# Substitutions in a minibinder designed against a VapC family toxin

The target was a type II toxin-antitoxin system VapC family toxin from an Ignavibacteria bacterium.

Target sequence: MQNILLDTHALLWFDQEPERFSPRVKKALCRKSATIFVSPVSLYELQRKLEIGKLPQAARLLENIDRRMVDYDFRFLPITARHAIVAARLDWDHRDPFDRLLVAQATEENCTIVSADQRFSQAGIHVMW

Starting binder sequence: MSSKNLSEEEKEKIREIIEEIEEKLKEIDEILEETKDESIEKEALWEKFDLLMKRRKLKKMLD

Structure prediction before any mutation:
């Protein structure tokens, strides 16, 4: 089984412009053995940006998020107490708490992260884009 | 098509197209379960992605 975790921008791009993913990512997302996860962290980040007037295109995704998860066959990856502790302890110079939680989740749940942000590779997890 | 108001007749046509796509996706998944040929698998995954994106667009029209 292959566990895949979408970062915040990848989730939004899947909803809006999925054609922009590489052939490698497109193939990975379609494999029957793949489980595709979304973190509640990404929903928090998108909602915050929407509230301050950024990323208005996220509004419909957020309004319909439960249906989108069913339609896309995505699953939420819960944040646990261990994920929070691991995120705080990461030996990684990147300080963004949202990204640190995603890395902690990916590490503990053996996920590859789909992200254009190369900094995730520096945290010791597999990244594809 | 954007997320605008659709008539009930238009929505029903969209649901029929989605159902046709779901039948095709089921057939593609059966091929993926059975094949060990990498060329067949690659083409099936490509077609699956395209159909999923079409279904995604259609389902968004029903928002």
């Amino acid at each position: 089984m292959q566990n895949i975790l979408l970062d915040t921008h990848a989730l939004l791009w899947f909803d809006q412009e999925p054609e922009r993913f590489s052939p490698r990512v497109k193939k990975a997302l379609c494999r029957k053995s793949a489980t595709i996860f979304v973190s509640p962290v990404s929903l928090y980040e998108l909602q915050r940006k929407l509230e301050i007037g950024k990323l208005p295109q996220a509004a419909r995704l957020l309004e319909n998020i439960d249906r989108r998860m069913v339609d896309y066959d995505f699953r939420f990856l819960p944040i646990t107490a261990r994920h929070a502790i691991v995120a705080a302890r990461l030996d990684w110079d990147h300080r963004d708490p949202f990204d640190r939680l995603l890395v902690a989740q990916a590490t503990e749940e053996n996920c590859t992260i789909v992200s254009a942000d190369q900094r995730f590779s520096q945290a010791g997890i597999h990244v594809m884009w | 098509m954007s997320s605008k108001n659709l008539s009930e007749e238009e929505k029903e046509k969209i649901r029929e197209i989605i159902e046709e796509i779901e039948e095709k996706l089921k057939e593609i998944d059966e091929i993926l379960e059975e094949t060990k040929d990498e060329s067949i698998e690659k083409e099936a995954l490509w077609e699956k992605f395209d159909l999923l994106m079409k279904r995604r667009k259609l389902k968004k029209m029903l928002d």

All structures and binding outcomes here were computed, and none was checked by experiment.

## 1. M to H at position 53

The starting design served as the reference. Its M53, in the second helix, rested against target F14 and P18. With H there, the predicted interaction was weaker than the reference's. The mutant could not be placed reliably, but a polar ring was probably a poor substitute for flexible methionine on this nonpolar patch.

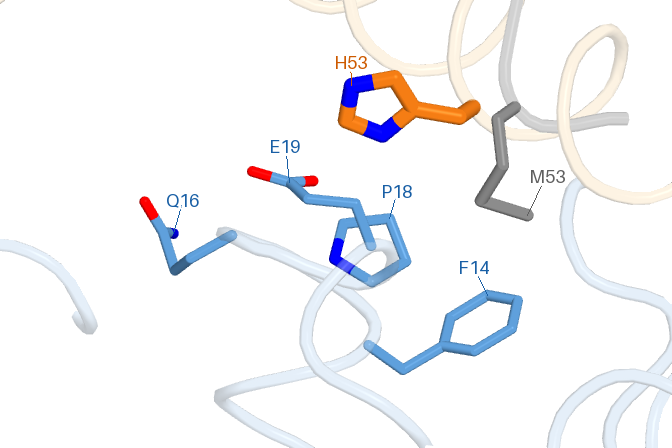
M to H at binder position 53, with the old side chain gray, the new one orange, and target F14, Q16, P18 and E19 blue. Dashes in these pictures mark polar contacts in a single prediction; the description keeps to bonds found in a majority of the models.

## 2. K to R at position 59

Binder K59, late in the second helix, lay against target D71 and formed a salt bridge with it, while its backbone hydrogen-bonded to target R67. The substitution weakened the predicted association. No dependable pose emerged to explain why, though keeping the positive charge was evidently not enough.

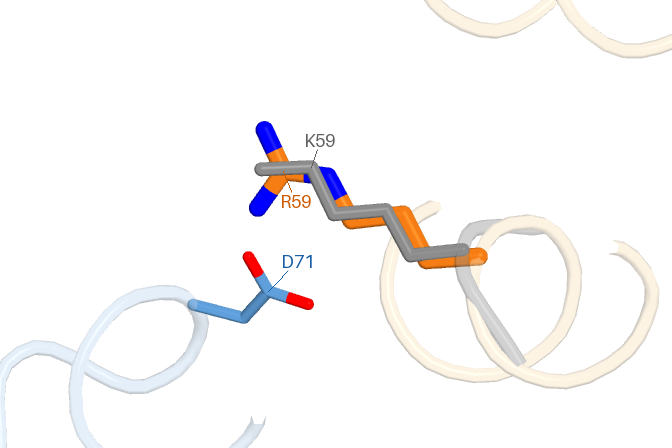
K to R at binder position 59, beside target D71.

## 3. K to R at position 60

Binder K60 reached target D15 through both a salt bridge and a hydrogen bond to its backbone, and also leaned on target R68. The computed effect of R on binding was unfavorable. The mutant's placement was uncertain, but its broader charged tip may have fitted poorly so close to a target arginine.

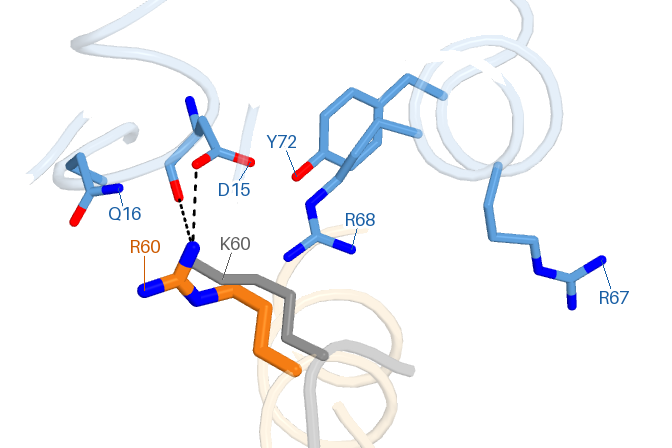
K to R at binder position 60, with target D15, Q16, R67, R68 and Y72.

## 4. F to D at position 49

Binder F49, midway along the second helix, sat against target P18, K26 and C30. The mutant was predicted to underperform the reference, and its binding mode was unresolved. Aspartate likely removed useful nonpolar surface and introduced a charge that was costly to bury.

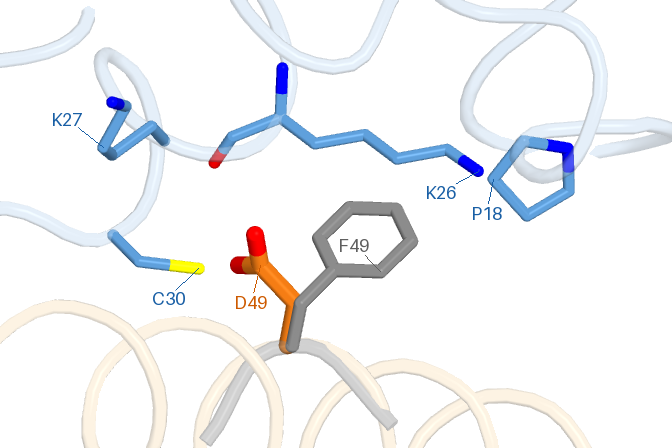
F to D at binder position 49, overlaid on the earlier design's pose, with target P18, K26, K27 and C30.

## 5. S to D at position 3

Binder S3, in the N-terminal loop, hydrogen-bonded to target R60. Carrying D, the binder matched the reference in predicted binding, and the substitution was not kept. Aspartate could in principle pair with arginine, but the pose was too uncertain to show whether it did.

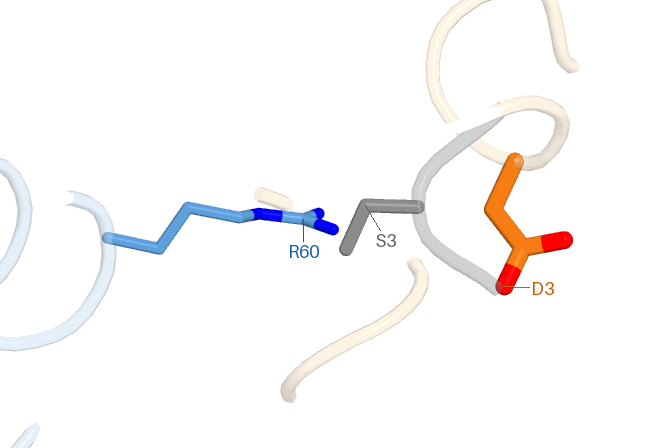
S to D at binder position 3, near target R60.

## 6. L to V at position 45

Binder L45, in the second helix, nestled against target K27, C30 and R31. Relative to the reference, V weakened the modelled association. There was no trustworthy pose to inspect, but valine has less reach than leucine and is less comfortable in a helix, and either could have mattered.

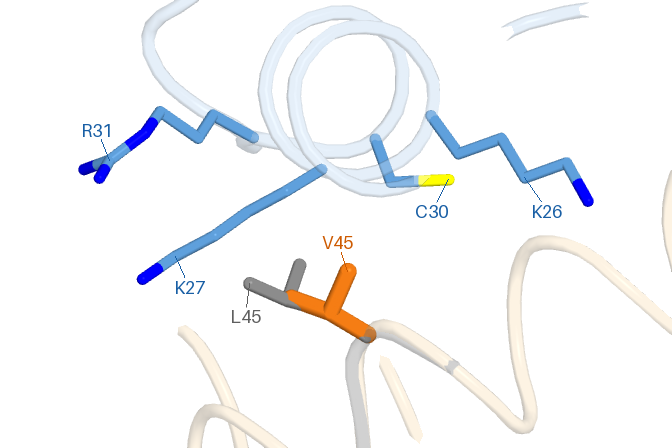
L to V at binder position 45, with target K26, K27, C30 and R31.

## 7. K to L at position 59

This mutant returned to binder K59, with its packing and salt bridge at target D71 and its backbone bond to target R67. The predicted effect was strongly favorable, and the mutant became the reference.

L59 gave up the salt bridge but kept the packing on D71 and the bond to R67. Since arginine had fared worse, the site seemed to prefer a compact nonpolar side chain to a long charged one. Exposed salt bridges often contribute little because water competes for both partners, although the contacts alone did not explain so large a gain.

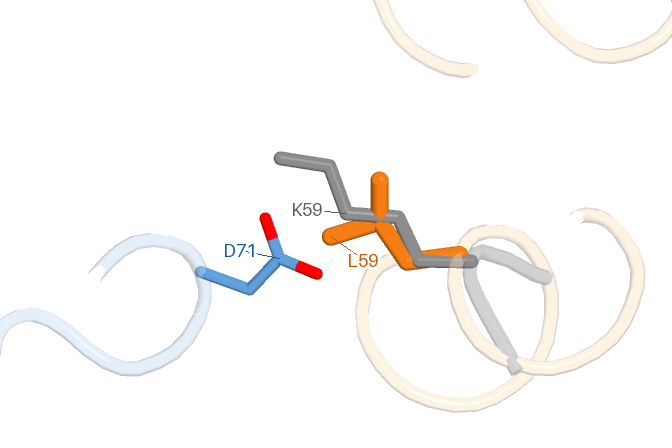
K to L at binder position 59, beside target D71.

## 8. F to W at position 49

In the new reference, binder F49 still touched target P18, K26 and C30. The binder bearing W outperformed it in the prediction and became the reference, now with L59 and W49.

The larger ring kept those contacts and extended to target F14, F21 and L29. Together with the aspartate result, this suggested a hydrophobic pocket that phenylalanine had only partly filled.

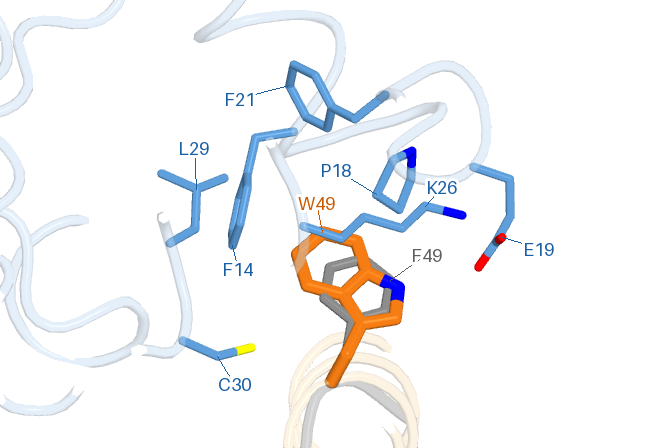
F to W at binder position 49, among target F14, P18, F21, K26, L29 and C30.

## 9. K to W at position 48

Neighboring binder K48 lay against target C30 and hydrogen-bonded to its backbone. With W, the predicted interaction was far weaker than the reference's, and the complex could not be modelled with confidence. C30 sits at the end of a target helix, where lysine can satisfy an exposed backbone carbonyl. A bulky, rigid ring probably could not do the same job.

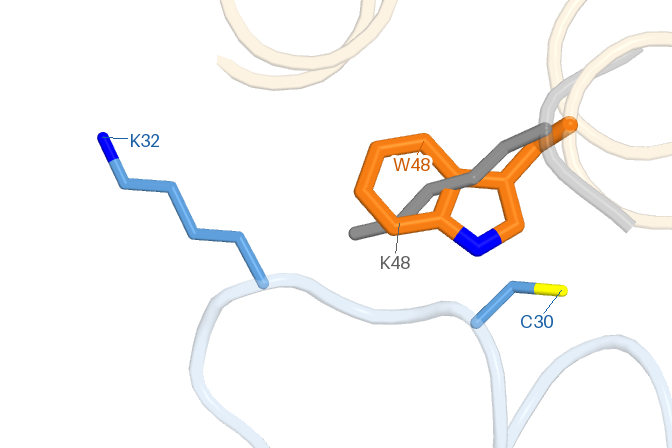
K to W at binder position 48, near target C30 and K32.

## 10. R to L at position 56

Binder R56, in the second helix, hydrogen-bonded to the backbone of target F14, D15 and Q16 and pressed against P18 and Y72. The substitution weakened the predicted association. L56 touched F14 and Y72 but lost P18 and the hydrogen bonds, and its modest nonpolar surface apparently did not make up the difference.

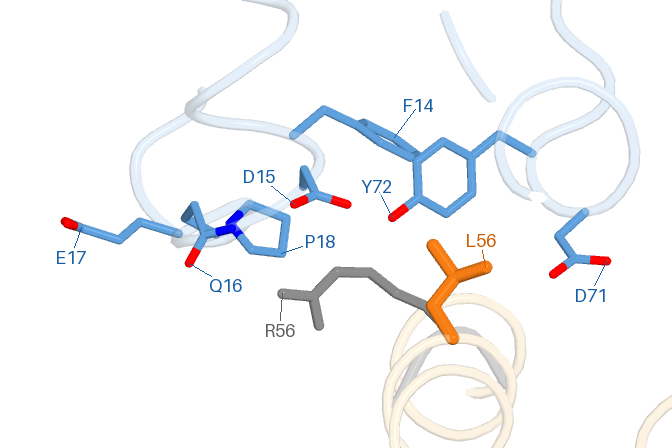
R to L at binder position 56, with target F14, D15, Q16, P18 and Y72.

## 11. E to N at position 41

Binder E41, early in the second helix, formed a salt bridge with target R31. The computed effect of N was unfavorable. The shorter, neutral side chain made no lasting contact with the target, suggesting that an acid was useful beside this basic stretch.

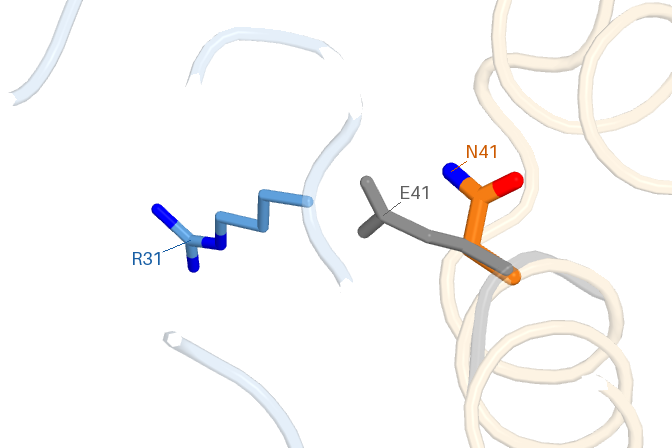
E to N at binder position 41, near target R31.

## 12. L to G at position 62

Binder L62, at the end of the second helix, only grazed target R67. The mutant was predicted to perform like the reference and was not adopted. The G62 backbone hydrogen-bonded to R67, while binder K60 settled against target R68, bringing like charges together. These shifts may have offset each other, or the leucine side chain may simply have contributed little.

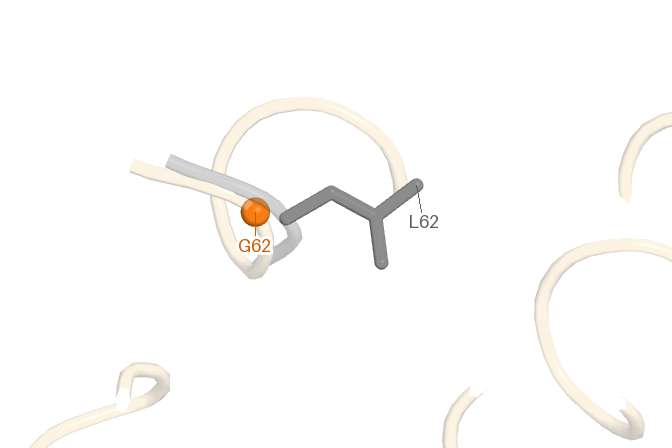
L to G at binder position 62, with no target residue close enough to be drawn.

## 13. S to K at position 3

In the current reference, binder S3 made only marginal contact with target R60. Carrying K, the binder matched the reference in predicted binding, so serine stayed. K3 found no stable partner. With neither charge making a clear difference, this position looked peripheral.

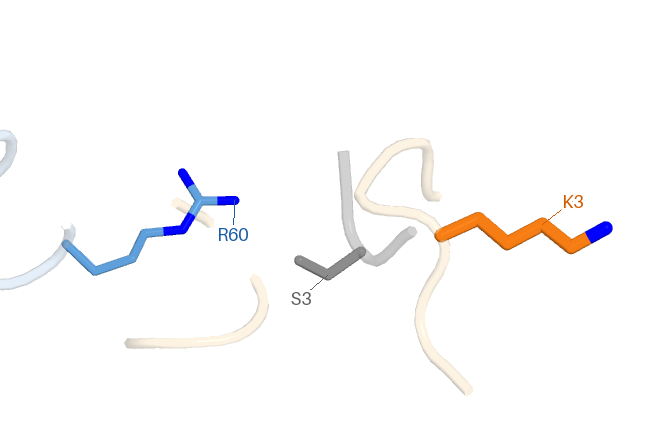
S to K at binder position 3, near target R60.

## 14. W to L at position 46

Binder W46, in the second helix, rested on target K26. Relative to the reference, L strengthened the predicted association. This mutant became the reference, adding L46 to W49 and L59.

L46 contacted target P23 and K27 instead, while binder R56 lost its bond to the backbone of target Q16. The smaller side chain may have fitted more snugly against the proline ring and the nonpolar stem of the lysine.

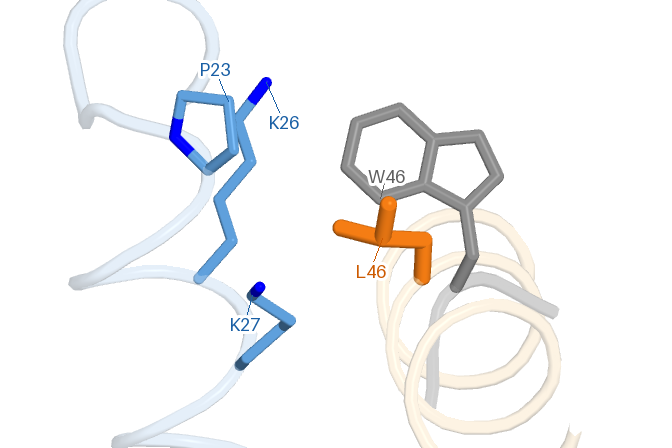
W to L at binder position 46, with target P23, K26 and K27.

## 15. R to F at position 56

Binder R56 now hydrogen-bonded to the backbone of target F14 and D15 and still touched P18 and Y72. The predicted effect of F was about neutral, and arginine was retained.

Like leucine earlier, F56 contacted F14 and Y72 without the hydrogen bonds. An aromatic ring may have compensated better between those aromatic neighbors. However, the two mutants faced different references, and this one already lacked the Q16 bond.

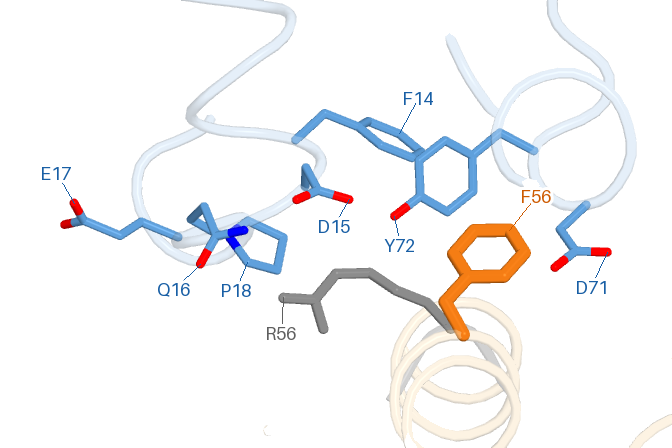
R to F at binder position 56, with target F14, D15, Q16, P18 and Y72.

## 16. S to R at position 2

Binder S2, in the N-terminal loop, had no persistent contact with the target. The binder bearing R performed like the reference in the prediction and was set aside. R2 did not engage the target either, probably remaining in solvent.

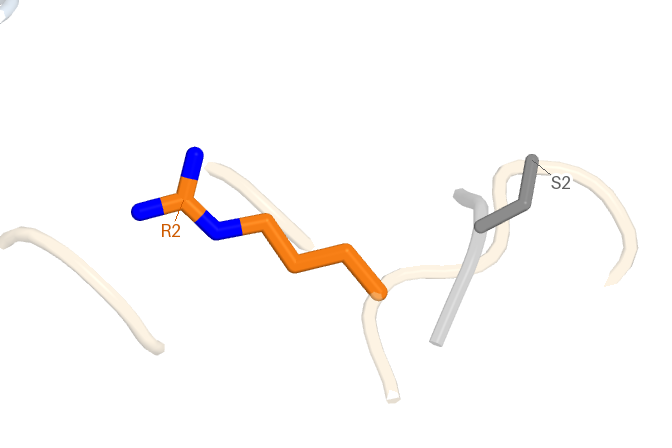
S to R at binder position 2, with no target residue near enough to be shown.

## 17. M to H at position 53

Binder M53 still lay against target F14 and P18, now in a design containing L46, W49 and L59. With H, the predicted interaction was weaker than the reference's, as it had been in the starting design.

H53 kept P18 but lost F14. Binder R56 shifted to lean on F14, giving up its contact with P18 and its bonds to the backbone of F14 and D15. Methionine therefore seemed both to cover the nonpolar patch and to help position the arginine a helical turn away.

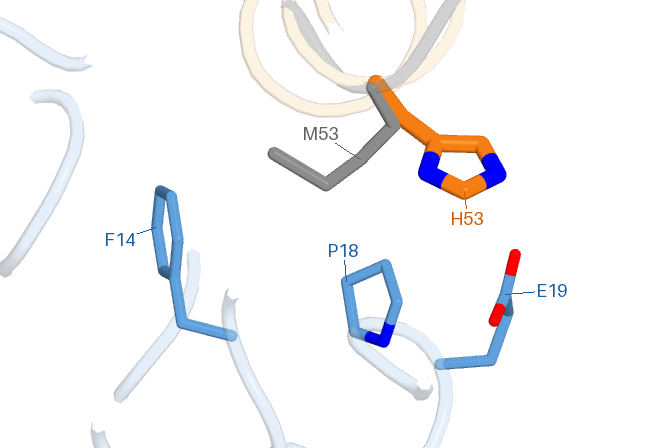
M to H at binder position 53, with target F14, P18 and E19.

## 18. D to E at position 63

Binder D63, the C-terminal residue, formed salt bridges with target R67 and R68. The substitution left the modelled association essentially unchanged and was not kept.

E63 paired with target R60 and R68 and touched N64. Meanwhile, binder L59 lost its backbone bond to R67, and the positive charge of binder K60 came close to R68. The longer acid appeared to trade partners within the arginine cluster for no net gain.

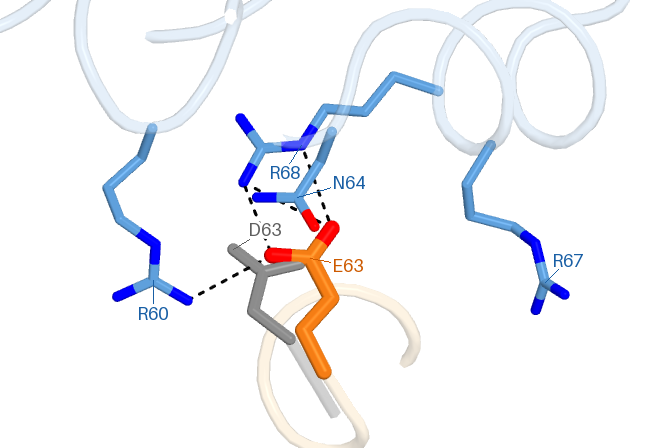
D to E at binder position 63, with target R60, N64, R67 and R68.

## What the predictions favored for this target

The best design was mutant 14, which combined K to L at position 59, F to W at position 49 and W to L at position 46. It was predicted to bind far better than the starting design, with a confidently modelled interface.

Final binder sequence: MSSKNLSEEEKEKIREIIEEIEEKLKEIDEILEETKDESIEKEALLEKWDLLMKRRKLLKMLD

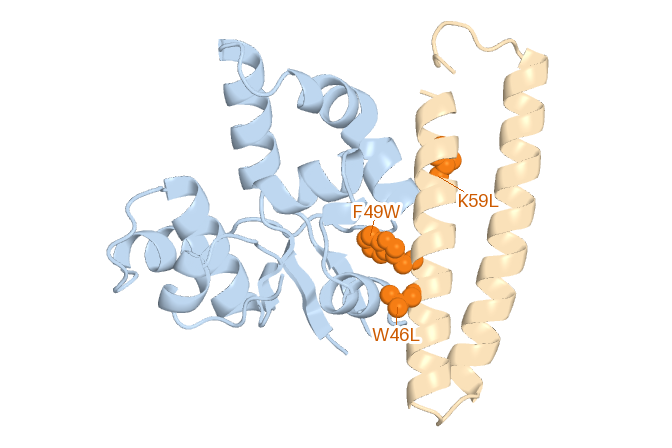
The whole final complex, with the target pale blue, the binder pale orange, and side chains that differ from the start as orange spheres.

The binder's second helix carried most of the interface. At its center, the predictions favored a large aromatic at position 49, filling the pocket lined by target F14, P18, F21, K26, L29 and C30, with methionine at 53 covering F14 and P18. Leucine was preferred at binder positions 45 and 46, along the target helix running from P23 to C30, and at 59, against target D71.

Around that core, the predictions favored particular polar partners: binder K48 for the backbone of target C30, binder K60 for target D15, and binder E41 for target R31. Position 56 accepted either arginine, bonding to the target backbone, or phenylalanine, beside target F14 and Y72. Either acid served at 63 near the target's arginines, and the substitutions tried at 2, 3 and 62 made little difference.

The choices to avoid, by these predictions, were tryptophan at 48 above all, along with aspartate at 49, histidine at 53, valine at 45, leucine at 56, asparagine at 41, and arginine at 59 or 60.